# A helical minibinder against a Rhizobium DUF6894 protein

The target is a DUF6894 domain-containing protein from Rhizobium sp. Root1203, and the sequence shown may be a single domain of it.

Target sequence: MSKLVNSAFIGSARVQTMARYFFHITSENCFNEDTDGFDLVAVDGTYSEVFAAARTMVAKLILFEEPIDGLSFEVTDQWGKLVATIPFHSVAQSAG

Starting binder, 64 residues: MRSDRELKIIRAKFIALSIIRIIRNSKEAYSKEIRRRLADNLRKLSPYFGDDGYFEDFIKEIEQ

The site combines a helix, strands and loops. Binder helix 1 initially lies against target F23 and the helix running through E49, A53 and M57, while binder helix 2 meets target M18 and the stretch from F38 to L40.

All structures and changes in binding here come from computer prediction, with no laboratory measurement. Each mutant is built from and compared with the reference, the best design so far.

## The two binder helices

What does L7P/R37S/N41D/L45A do to the starting design?

Result: Predicted binding is much weaker, and no reliable pose emerges. In the reference, binder L7 rests on target I25 and N32, R37 pairs with target D39, and N41 and L45 lie against target F38. Proline may distort helix 1, and serine cannot keep the salt bridge, but the individual effects are unresolved.

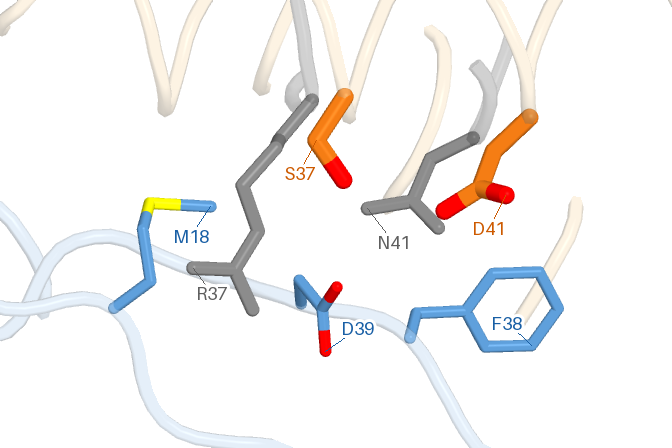
N41D and R37S, overlaid on the earlier pose near target M18, F38 and D39, with old side chains gray, new ones orange and target residues blue. Each close-up shows one of several predicted models, with close polar atoms joined by dashes; the text follows the consensus of the predictions, so the two can differ.

How does I15Y/L45K, with a substitution in each helix, compare?

Result: It is computed to be very unfavorable. Both original side chains touch target F38, and binder I15 also reaches target F23. A bulky tyrosine and a charged lysine may fit this aromatic patch poorly, though the placement is too uncertain to tell.

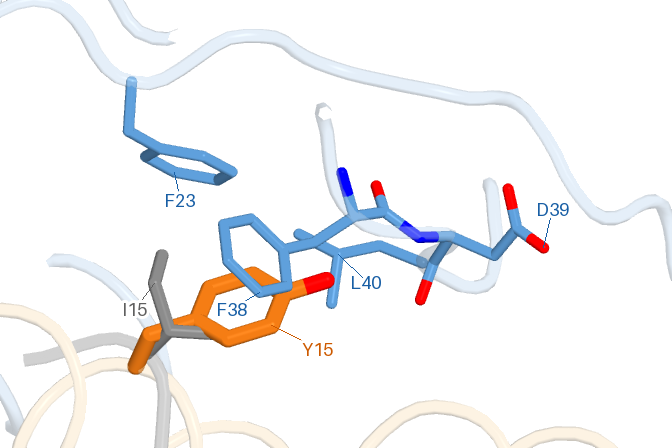
I15Y, overlaid on the earlier pose beside target F23, F38, D39 and L40.

What follows from S26N/L38Y, in the connecting loop and helix 2?

Result: Predicted binding is stronger, and this mutant becomes the reference. Binder Y38 keeps leucine's contacts with target M18 and L40, extends to target V41 and hydrogen-bonds to its backbone. A ring tipped with a hydroxyl suits a greasy surface bordered by exposed backbone. Binder position 26 makes no lasting contact in either form, so tyrosine is the likelier cause, although it is not tested alone.

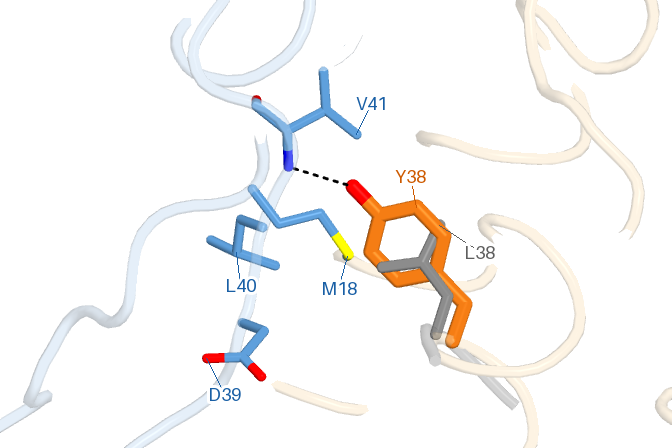
L38Y with target M18, D39, L40 and V41.

How does the all-hydrophobic set L7F/L17F/I34L/K44L fare?

Result: The set is computed to be unfavorable, and the binder docks differently. Binder F7 still meets target I25 and N32, but position 17 moves from target A53 and T56 to L61, and position 34 from target Q16, M18 and V41 to V43 and D44. Binder L44 lacks lysine's hydrogen bond to the target G37 backbone. The added hydrophobic surface seems not to compensate.

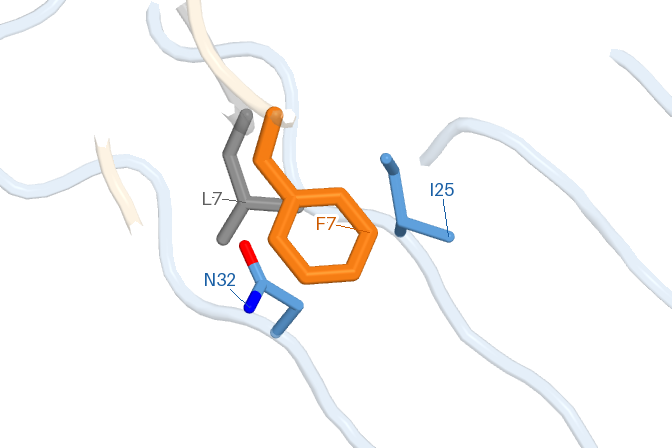
L7F near target I25 and N32, with the old binder overlaid on the new pose.

## The aromatic patch and its charged rim

What is the effect of F14L/K44R?

Result: Predicted binding is weaker. Binder F14 nestles among target F23, V50, A53, A54, M57 and F73. The smaller leucine keeps only M57 and F73 of these, and adds target F88. Binder R44 retains the bond to the target G37 backbone but sits near the like charge of target R20, and the salt bridge from binder R2 to target E66 disappears. Looser packing and repulsion could both contribute.

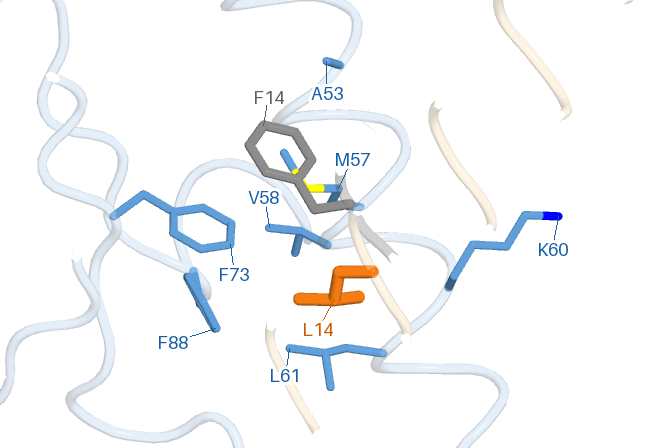
F14L among target A53, M57, L61, F73 and F88.

Where does L7E/R21L/I34R/L45F leave the design?

Result: It is computed to be strongly unfavorable, with no dependable pose. Charges replace binder L7 and I34, which lie against target I25 and M18 respectively, while leucine cannot reproduce the salt bridge from binder R21 to target E49. Any of these mismatches could matter, as could the larger ring at binder position 45.

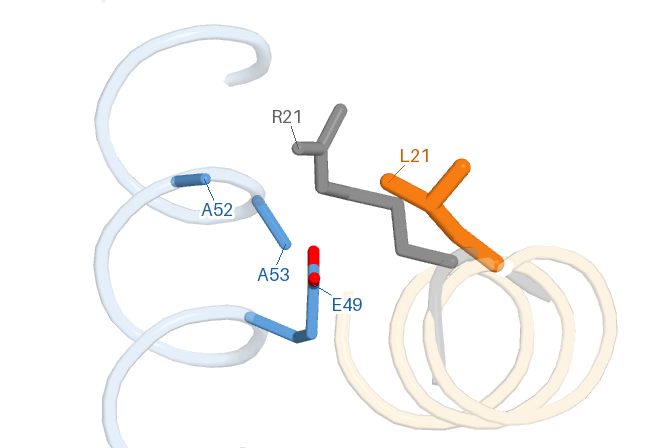
R21L, overlaid on the earlier pose beside target E49, A52 and A53.

What happens with R11T/I15L/R21Q/R37K?

Result: Predicted binding is far weaker, and the pose shifts. Binder T11 still hydrogen-bonds to target N32 but loses arginine's bond to the target F23 backbone. Binder L15 leaves target F23 and F38, and the salt bridges from binder positions 21 and 37 to target E49 and D39 vanish. Arginine's reach and branched hydrogen-bonding tip may be hard to replace here, even when lysine preserves the charge.

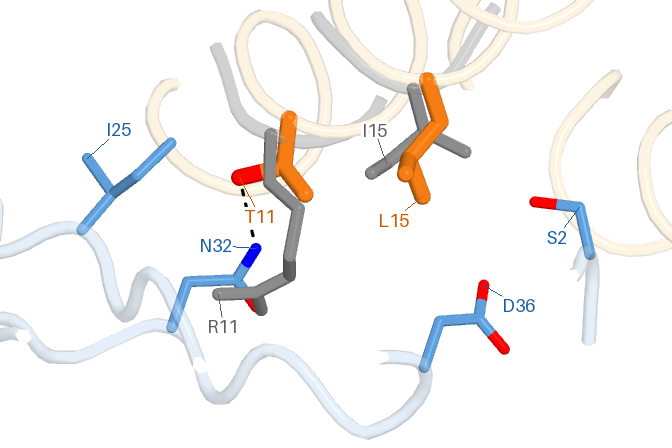
R11T and I15L with target I25, N32 and D36, the old binder overlaid on the new pose.

How does helix 1 respond to D4E/L7K/F14K/R21Q?

Result: The combination is computed to be highly unfavorable, and the binder has no well-defined placement. Lysine at binder position 14 would bring a charge into the hydrophobic pocket by target M57 and F73, a plausible major cost. The other substitutions alter the side chains facing target N32 and E49, so the cause remains shared or uncertain.

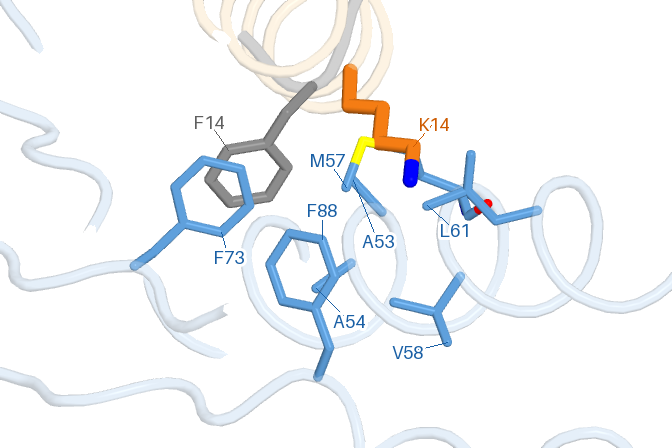
F14K, overlaid on the earlier pose among target A53, M57, F73 and F88.

What does the pair L7E/R37L do?

Result: Predicted binding is much weaker. In a shifted pose, binder E7 hydrogen-bonds to target N32 but no longer rests on target I25. Binder L37 touches target V41 and V43, giving up arginine's salt bridge to target D39, and binder R2 lets go of target P67. The new contacts apparently repay little of what is lost.

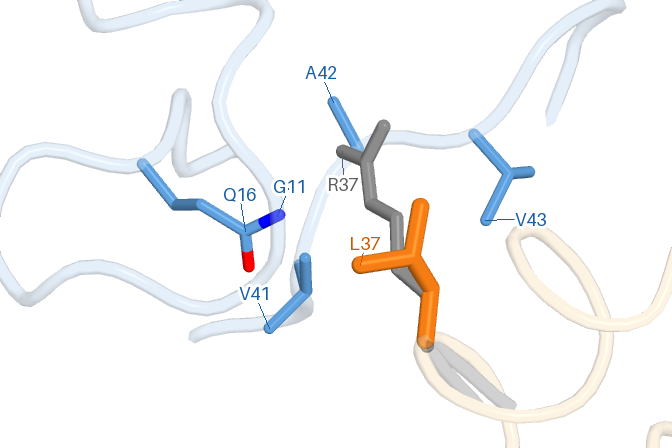
R37L near target Q16, V41 and V43, with the old binder overlaid on the new pose.

How does R2G/R11V/R37Q/L45A compare with the reference?

Result: It is computed to be very unfavorable, and no trustworthy pose is found. The replaced arginines bond to target E66, the F23 backbone and D39, respectively, while binder L45 covers target F38. Removing anchors along so much of the interface probably leaves too little to position the binder.

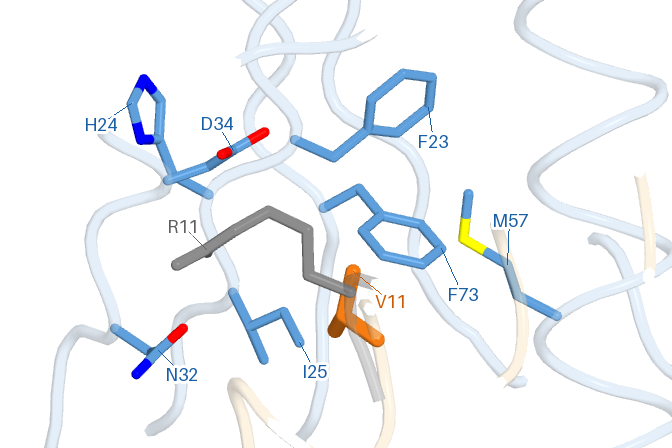
R11V with target F23, I25, N32 and D34.

What comes of I15T/S18W, on neighboring turns of helix 1?

Result: Predicted binding is weaker. Binder S18 touches only target V50, whereas tryptophan also spreads over target F23, L40, T46 and E49. Binder T15 keeps target F38 but loses F23, and binder N25 no longer leans on target E49. A polar threonine beside aromatic rings, or crowding by tryptophan, may outweigh the broader coverage.

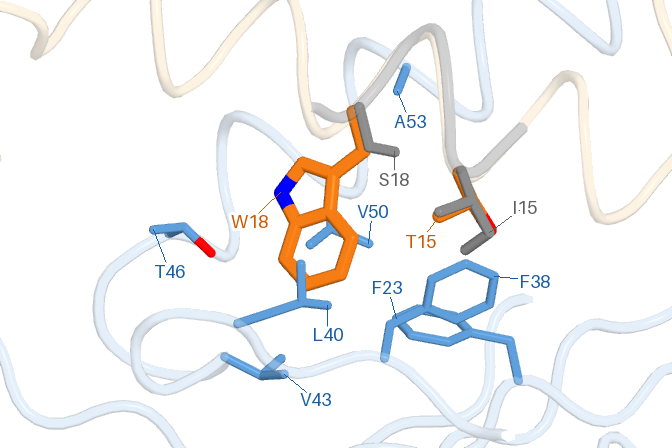
S18W and I15T with target F23, F38, L40, T46 and V50.

## The strand edge, flanking loops and pocket

What is the outcome of N25M/S31T/Y38A/K44I?

Result: The mutant is computed to be strongly unfavorable and adopts another pose. Binder M25 loses asparagine's hydrogen bond to target E49, and T31 makes no stable contact. Binder A38 merely grazes target Y47, away from tyrosine's seat on target M18, L40 and V41. Binder I44 touches target L40 but forfeits the bond to the G37 backbone. Losing these directional bonds may let the helices slide.

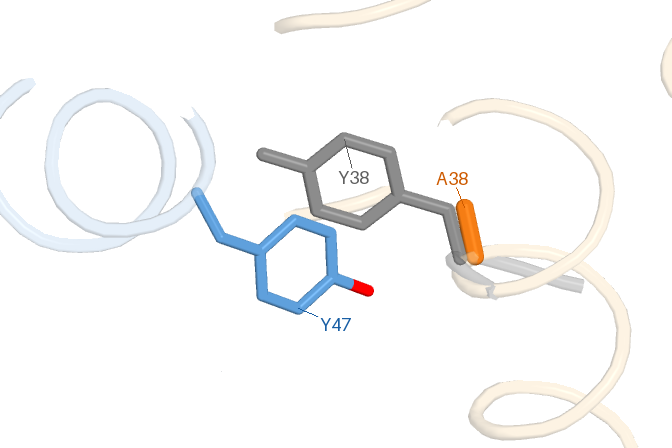
Y38A near target Y47, with the old binder overlaid on the new pose.

How does F14A/Y38D, replacing an aromatic residue in each helix, fare?

Result: Predicted binding is far weaker. Binder A14 reaches only target F73, and binder D38 makes no lasting contact. Binder L17, S18 and R21 also lose packing against the target helix. Alanine probably underfills the pocket, while aspartate is short and charged for the surface around target M18 and L40.

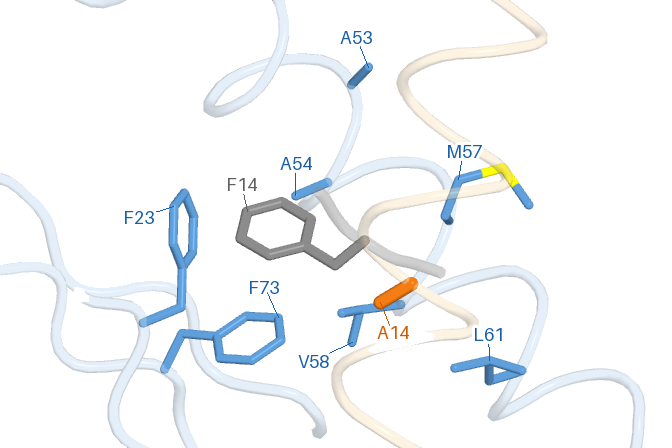
F14A among target F23, A53, A54, M57 and F73.

What does R2M/L17Y/Y30R/L45F change?

Result: It is computed to be highly unfavorable. Binder M2 touches target E66 without arginine's salt bridge or its bond to the target P67 backbone. Binder R30 abandons tyrosine's contacts with target Q16 and V41, and binder A29 loses its backbone bond to Q16. Binder Y17 and F45 still meet the target helix and target F38, respectively, so the loop losses are the more visible explanation.

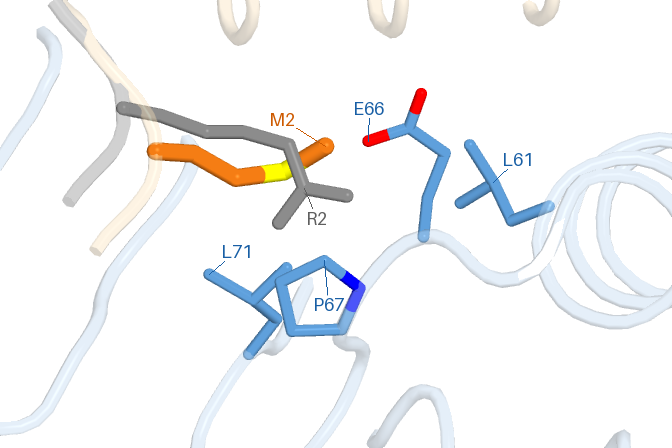
R2M with target L61, E66, P67 and L71.

What is the effect of I22L/I34K?

Result: Predicted binding is weaker. Binder L22 trades target T46 for V50 while staying on target E49. Binder K34 hydrogen-bonds to target Q16 and keeps V41, but loses M18. Binder F14 also slips off target V50 and A53. The new polar bond may not make up for the lost hydrophobic packing.

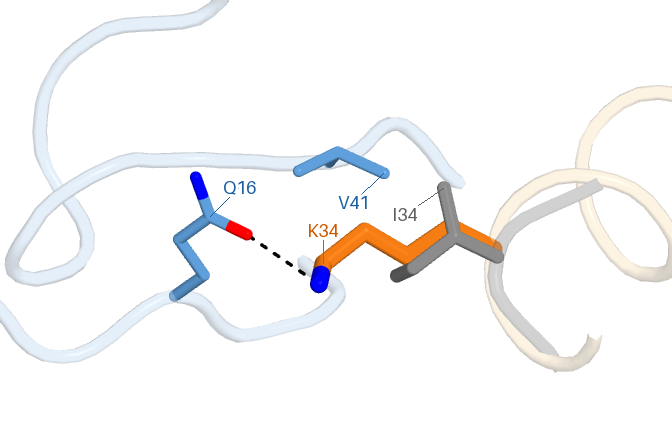
I34K near target Q16 and V41, with the old binder overlaid on the new pose.

How does F14L/Y38E compare?

Result: The pair is computed to be very unfavorable. Binder L14 touches only target F73, E38 finds no stable partner, and binder I10 leaves target M57 and F88. The loss exceeds that of F14L/K44R, suggesting that an acid in place of tyrosine is costlier than arginine at position 44.

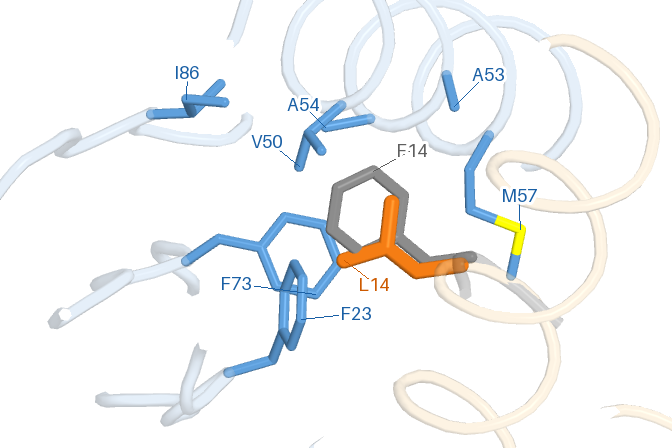
F14L among target F23, V50, A53, M57 and F73.

What happens with F14L/I34V/R36K/N41D?

Result: Predicted binding is stronger, and this mutant becomes the reference. The pose shifts, placing binder L14 on target M57, K60 and L61. Binder V34 keeps isoleucine's partners, and K36, like the arginine before it, has no lasting contact. Binder D41 forms a salt bridge with target R20 despite the nearby negative charge of target D39. Binder R11 gains a salt bridge to target D34 and a bond to the E33 backbone.

F14L and N41D also occur in mutants with weaker predicted binding, so their value may depend on the accompanying substitutions and the pose. Neither can take the credit alone.

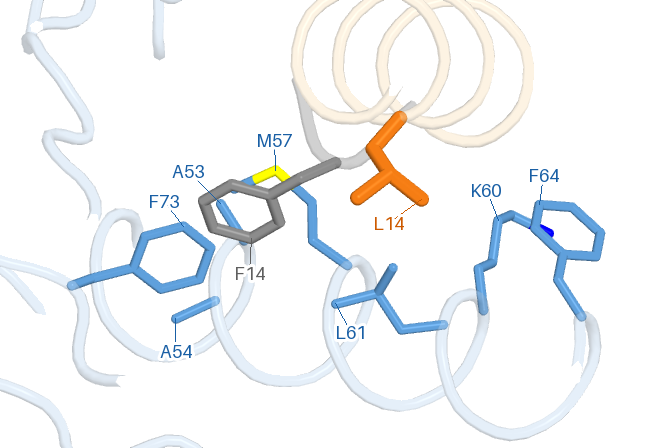
F14L with target M57, K60, L61, F64 and F73.

## What this target wants from a binder

The best design carries F14L/S26N/I34V/R36K/L38Y/N41D. Its interface is modelled with confidence, and its predicted binding is much stronger than that of the starting design.

Best binder: MRSDRELKIIRAKLIALSIIRIIRNNKEAYSKEVRKRYADDLRKLSPYFGDDGYFEDFIKEIEQ

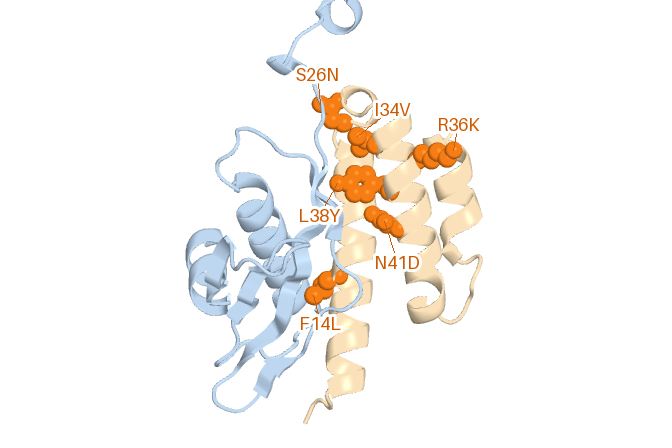
The whole complex, with the target pale blue, the binder pale orange and side chains that differ from the start as orange spheres.

The predictions favor hydrophobic packing framed by specific polar bonds, although every mutant combines substitutions and single-position preferences remain inferences. On binder helix 1, positions 14 and 17 suit sizeable nonpolar side chains, here leucines against target M57, K60, L61 and F64. Binder I15, I19 and I22 cover target F38, and L7 rests on target N32. On helix 2, binder position 34 favors a branched hydrophobe against target M18 and V41. Position 38 favors tyrosine, which packs on target M18 and, in the best design, bonds to the D39 backbone.

The polar anchors are binder R2 at target E66 and P67, R11 at target F23 and N32 to D34, and R37 at target D39. Binder D41 can pair with target R20 in the shifted pose.

The predictions argue against replacing those arginines, putting charges at binder positions 7, 14 or 34, or exchanging Y38 for alanine or an acid. Every mutant that alters binder L45 is also computed to be strongly unfavorable, and added bulk is no guarantee of stronger predicted binding.